User: The target is the flagellar protein FliT from Marinagarivorans, possibly just one domain of it: MPLVCSSLVDVIRTRKAMQTAFEVGDWDGVKACDERLGRMLDAAFSDDNRDNTALVAELEKVLAMYARVVTYLPEATAQRWLCATQTP

The starting binder is a nanobody: QVQLQESGGGLVQAGGSLRLSCAASGRTDSSAPMGWFRQAPGKEREFVATVLWLGGYTVYADFVKGRFTLSRDNAKNMVYLQMNSLKPEDTAVYYCGAWKYDSDDSPGKPTRYWGQGTQVTVSS

Co-folded model of the target and the binder:
Amino acid sequence: MPLVCSSLVDVIRTRKAMQTAFEVGDWDGVKACDERLGRMLDAAFSDDNRDNTALVAELEKVLAMYARVVTYLPEATAQRWLCATQTP
Amino acid sequence: QVQLQESGGGLVQAGGSLRLSCAASGRTDSSAPMGWFRQAPGKEREFVATVLWLGGYTVYADFVKGRFTLSRDNAKNMVYLQMNSLKPEDTAVYYCGAWKYDSDDSPGKPTRYWGQGTQVTVSS
């Protein structure tokens, strides 16, 4: 049975989860997906078996989703996230 | 409308360093995703590095990890790519990209902007 590159599937699933969280206004869910996406993209680009063309296409969709999120993200929420590492 | 201007390219010997800069102007959100791609003659444009979010998480292509560092100055709407340990295969035109959702567009169809590119040439 041929295997689809699991690192790309993980990126796709997480992007779709972020989209779902965004659509219902779950900003904590969006943030959690953001943290996962960074790690999953890093893993996907390090995968020797990657389909590079498909991976770059998925990255473009991820960047498009972030552009949409940034447009609608409340400014107060964005500022809290920038300071999150300093908040006890 | 977003305009992107790359700078910092040039000719450098293998093992050398360059720092690319990208200035964004126009109607841009300083928190918008920005990144670097490159294109060598006769090849497809390929991903180099991007910053995803306000929190600054960066993603690097495998071939450049450990050698390049992407950083962002949101106050100045600038993104930088510090390139160290350059190799002849890094020779390419480097493009800065930005993704912006225009409120006049359909949801889910952000506008993608590219700069004119800056040439990096690494001689052996």

How does it sit on the target?

Model: The structures and binding outcomes here all come from computational prediction, not measurement. Numbering runs sequentially along each chain, without an antibody scheme.

The nanobody lies across FliT's helices. Its framework Phe47 and CDR2 Leu52 and Val59 cover a largely hydrophobic patch of target Leu41, Phe45, Leu59 and Tyr66. CDR1 meets target Tyr66, Ala67 and Val70. CDR3 follows the target from Glu60 to Tyr72, with binder Arg112 forming a salt bridge to that glutamate.

User: The first step changes binder aspartate 29 to isoleucine, at a CDR1 position with no stable target contact. Which way does affinity shift?

Model: Neither way; predicted affinity is about unchanged. Isoleucine finds no lasting partner either, and the starting design stays.

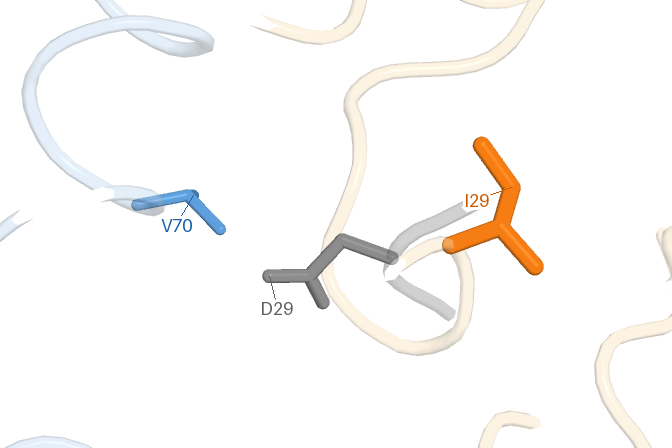
Aspartate 29 to isoleucine near target Val70, with the old side chain gray, the new one orange and the target blue. Each close-up shows one of several predicted models, with close polar atoms joined by dashes; only those that persist from model to model count as bonds in the text.

User: Is glycine 108 to methionine, in CDR3, an improvement on the best design so far? The glycine grazes target Arg68.

Model: No, the prediction is roughly equal. Methionine also only grazes that arginine, so the edit is dropped.

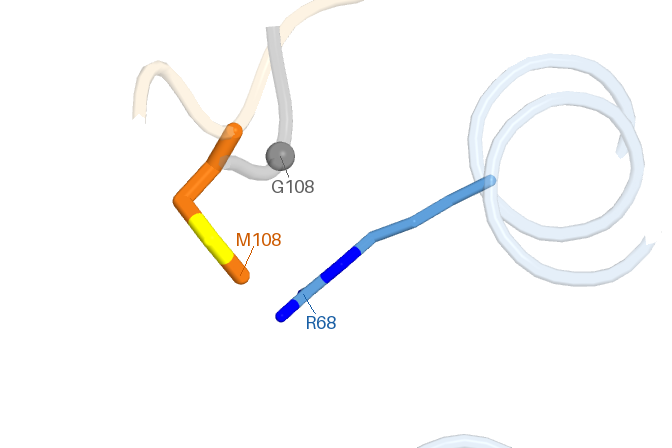
Glycine 108 to methionine, with target Arg68.

User: Does the binder gain or lose affinity with glycine 55 to serine in CDR2 plus serine 103 to proline in CDR3? Neither original residue holds a target contact.

Model: It gains predicted affinity, and both edits carry forward. Ser55 hydrogen-bonds to target Asp34, including through its backbone, while Pro103 only brushes target Thr71 and Tyr72. Nearby, binder Trp53 trades target Asp34, Tyr66 and Val69 for Val70. The new hydrogen bonds are a plausible cause, but neither edit is tested alone.

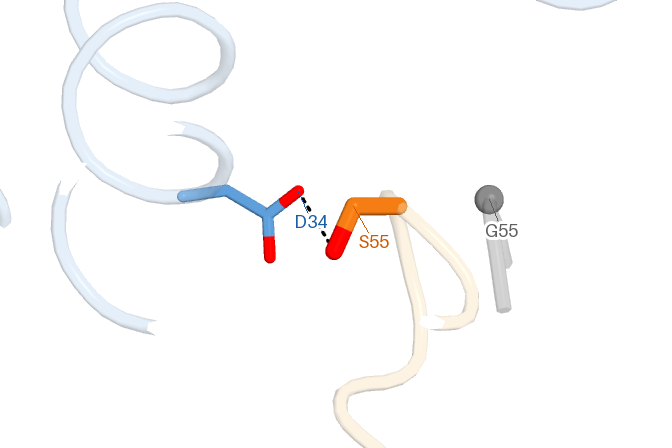
Glycine 55 to serine, with target Asp34.

User: CDR3 Pro110 rests against target Ala64, Ala67 and Arg68. Does proline 110 to alanine favour or disfavour binding?

Model: It does neither in the model. Alanine keeps only target Ala64, suggesting that the ring's other contacts contribute little. Proline stays.

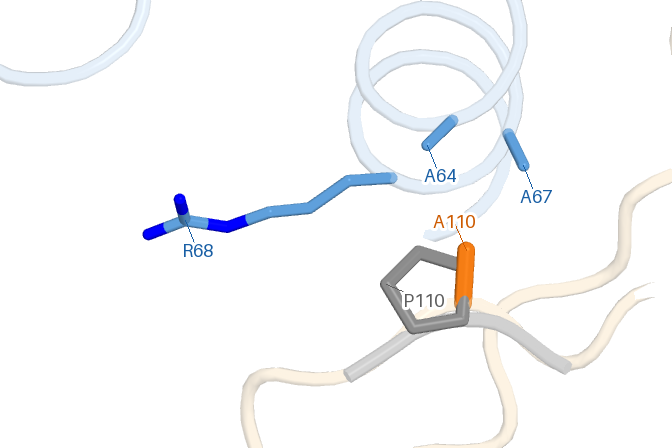
Proline 110 to alanine, with target Ala64, Ala67 and Arg68.

User: CDR2 Leu54 touches target Asp34, Tyr66 and Trp81. Does leucine 54 to tyrosine leave binding better or worse?

Model: Neither; predicted binding looks about equal. Tyrosine adds a hydrogen bond to target Lys31 and keeps Asp34 and Trp81, but leaves Tyr66. This may be an even trade, and leucine stays.

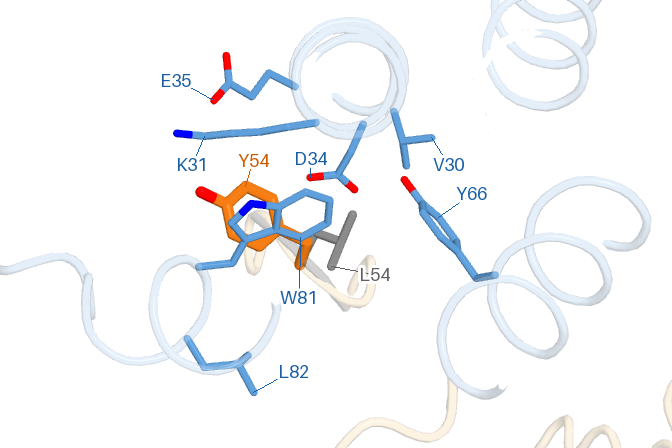
Leucine 54 to tyrosine, with target residues including Lys31, Asp34, Tyr66 and Trp81.

User: What does tyrosine 57 to histidine do to affinity? This CDR2 tyrosine lies against target Gly38, Arg39 and Asp42.

Model: It raises predicted affinity, giving the best design so far. Histidine still lies against target Gly38 and Asp42, and now hydrogen-bonds to the glycine's backbone and to the aspartate. The smaller ring probably places its nitrogens where both partners can reach them.

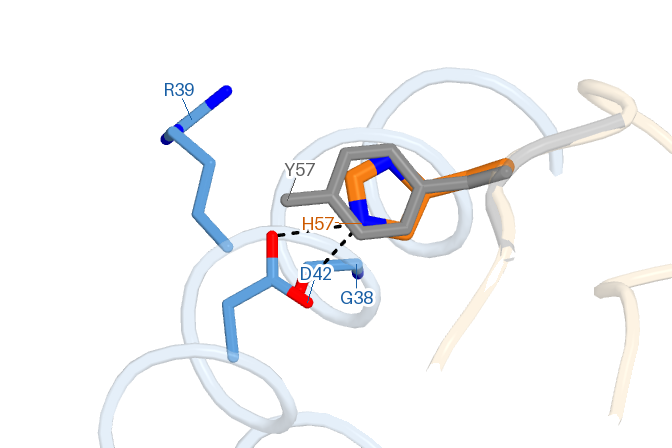
Tyrosine 57 to histidine, with target Gly38, Arg39 and Asp42.

User: CDR2 Val59 sits on target Leu41 and Phe45. In which direction does valine 59 to histidine move affinity?

Model: Sharply downward, by the prediction, so valine stays. His59 touches target Gly38 and Leu41 and hydrogen-bonds to Asp42, but loses Phe45. Binder His57 also loses its hydrogen bonds to the target. The newcomer seems to give up a hydrophobic contact while competing with its neighbour for the aspartate.

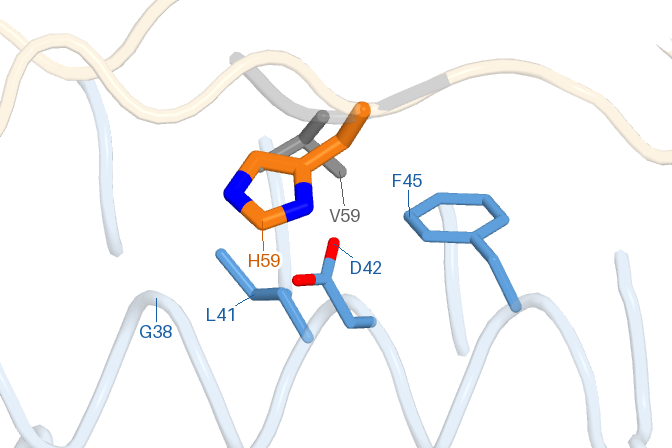
Valine 59 to histidine, with target Gly38, Leu41, Asp42 and Phe45.

User: CDR3 Trp99 spans target Glu60, Leu63 and Ala64. Is tryptophan 99 to leucine an improvement?

Model: No, it is a predicted step backward. Leucine reaches only target Leu63, probably because it is too small to cover this stretch of helix as the broad indole ring does. Tryptophan stays.

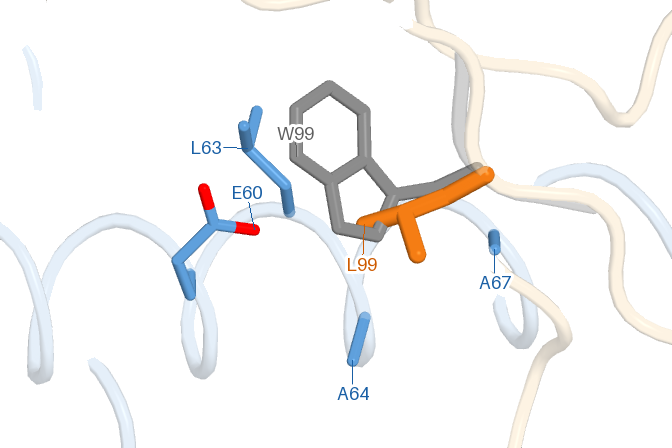
Tryptophan 99 to leucine, with target Glu60, Leu63, Ala64 and Ala67.

User: CDR1 Ser31 now only skims target Val70. Does serine 31 to asparagine gain or lose affinity?

Model: Neither; computed affinity is about the same. Asparagine skims that valine just as lightly and is not kept.

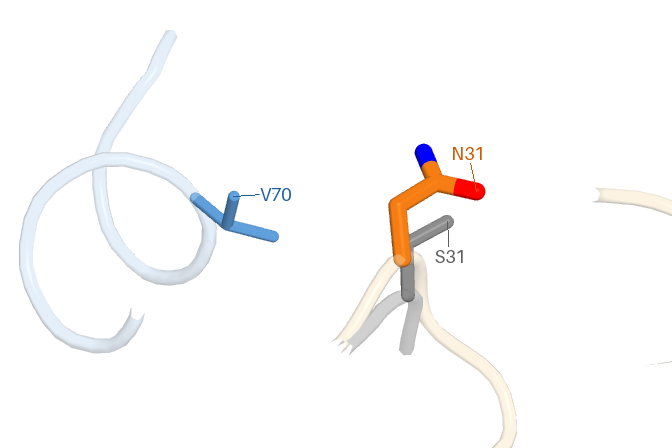
Serine 31 to asparagine, with target Val70.

User: CDR2 Trp53 leans on target Val70. Does tryptophan 53 to proline favour binding or disfavour it?

Model: It favours binding in the prediction and carries forward. Proline touches both target Tyr66 and Val70, and binder Ser31 settles back against that valine. The compact ring may fit this surface more closely, and may also stiffen the loop.

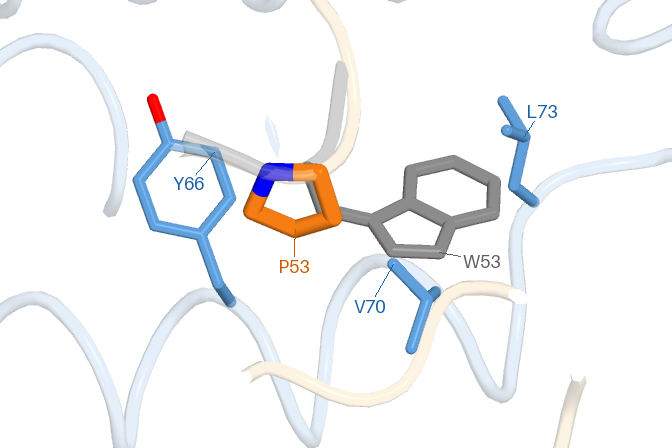
Tryptophan 53 to proline, with target Tyr66, Val70 and Leu73.

User: In CDR1, Ser31 meets target Val70, and Pro33 meets target Leu63, Tyr66 and Ala67. Is binding better or worse with serine 31 to alanine plus proline 33 to asparagine?

Model: Worse, as modelled, so both are dropped. Ala31 hardly reaches the valine. Asn33 keeps target Tyr66 and hydrogen-bonds to the backbone of Leu63, but loses Ala67. Reduced nonpolar contact may outweigh the new bond, though neither edit can be blamed alone.

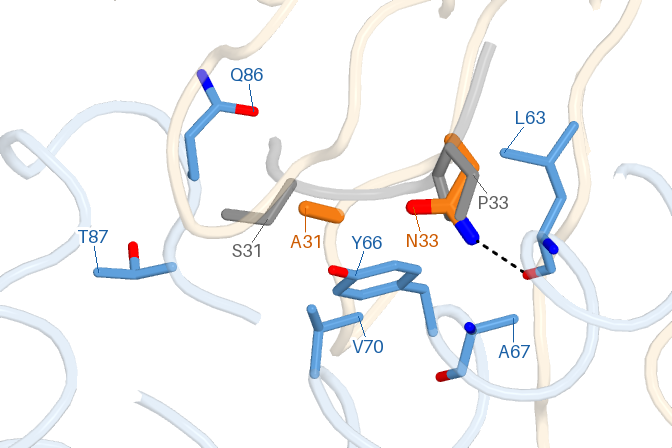
Serine 31 to alanine and proline 33 to asparagine, with target residues including Leu63, Tyr66, Ala67 and Val70.

User: CDR3 Lys109 has no lasting target contact. What does lysine 109 to glutamate do to affinity?

Model: It leaves predicted affinity about where it is. Glutamate also finds no partner. Backbone hydrogen bonds appear from binder Tyr101 and Gly108 to target Thr71 and Arg68, without evident benefit. Lysine stays.

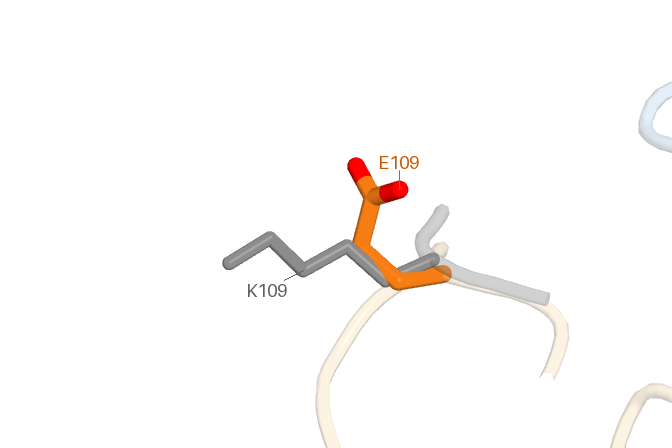
Lysine 109 to glutamate, with no target residue near enough to draw.

User: With Pro53 now beside it, binder Leu54 still touches target Asp34, Tyr66 and Trp81. Which way does leucine 54 to tyrosine shift affinity here?

Model: Neither way; expected affinity is again about unchanged. Tyrosine now lies against target Tyr66, Val70, Leu73, Trp81 and Leu82, with a backbone hydrogen bond to Thr85. It leaves target Asp34, however, and binder Pro53 loses target Val70, which may offset the gains. Leucine stays.

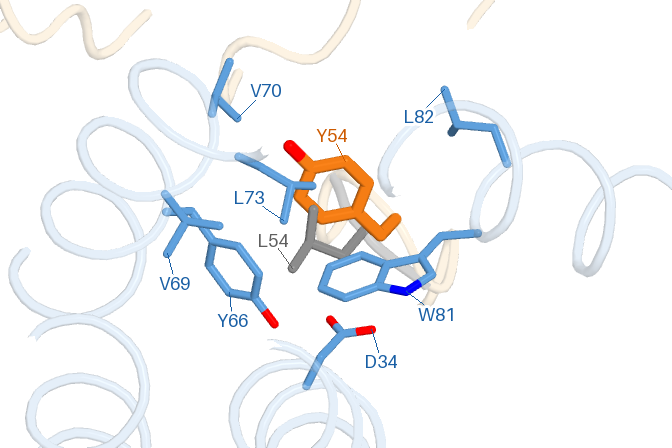
Leucine 54 to tyrosine, with target residues including Tyr66, Val70, Leu73, Trp81 and Leu82.

User: CDR2 Thr58 is in marginal contact with target Asp42. Does threonine 58 to proline improve on the best design so far?

Model: No, they are predicted to be roughly equal. Proline's contact with the aspartate is just as marginal, and threonine stays.

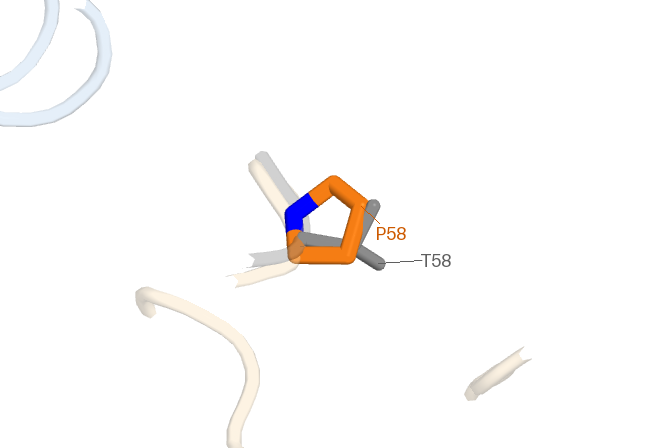
Threonine 58 to proline, with no target residue drawn.

User: CDR1 Ala32 brushes target Val70. Does alanine 32 to aspartate gain or lose affinity?

Model: Neither, in the model. Aspartate likewise only brushes the valine, so its charge probably sits too far out to matter. Alanine stays.

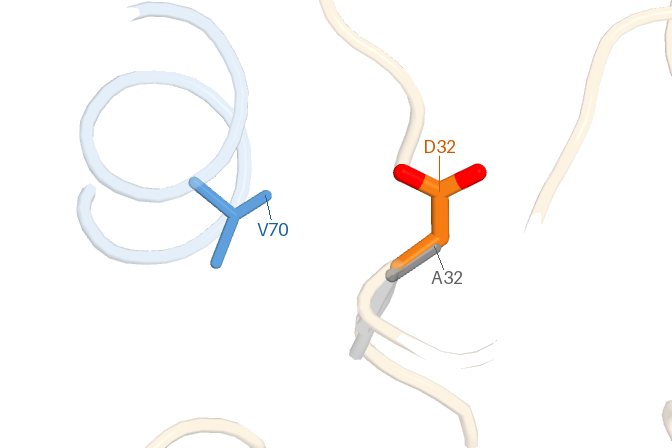
Alanine 32 to aspartate, with target Val70.

User: Back at binder Thr58, which grazes target Asp42, does threonine 58 to tyrosine favour or disfavour binding?

Model: It is predicted to do neither and is not kept. Tyrosine, like proline, only grazes the aspartate, suggesting that this side chain contributes little to the interface.

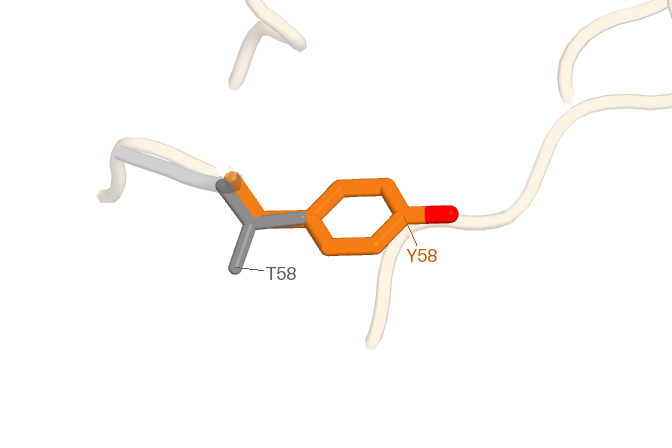
Threonine 58 to tyrosine, with no target residue drawn.

User: Which design is best overall?

Model: The one combining tryptophan 53 to proline, glycine 55 to serine, tyrosine 57 to histidine and serine 103 to proline: QVQLQESGGGLVQAGGSLRLSCAASGRTDSSAPMGWFRQAPGKEREFVATVLPLSGHTVYADFVKGRFTLSRDNAKNMVYLQMNSLKPEDTAVYYCGAWKYDPDDSPGKPTRYWGQGTQVTVSS

It is predicted to bind far better than the start, with a confidently modelled interface.

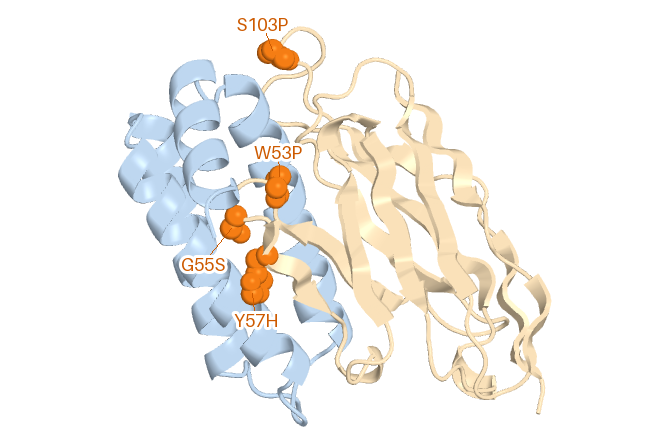
The final complex, with the target pale blue, the binder pale orange and the changed side chains as orange spheres.

User: What does this target want from a binder?

Model: The predictions favour a hydrophobic centre bordered by hydrogen bonds. Binder Phe47, Leu52 and Val59 cover target Leu41, Phe45 and Leu59. Compact prolines at binder positions 33 and 53 meet the surface around target Tyr66, and binder Leu54 reaches target Trp81. Alongside, modestly sized polar residues, Ser55 and His57, bond to target Asp34, Gly38 and Asp42, although the serine's benefit is seen only together with binder Pro103. In CDR3, a broad aromatic at 99 fares better than leucine. Binder Tyr101 and the Arg112 salt bridge also hold that helix, but no edit tests them.

The predictions argue against histidine at binder position 59, shrinking Trp99, or replacing Ser31 and Pro33 together with alanine and asparagine. The single edits at peripheral positions 29, 31, 32, 58, 108 and 109 change little, and extra contacts alone, as with tyrosine at 54, do not ensure better predicted binding.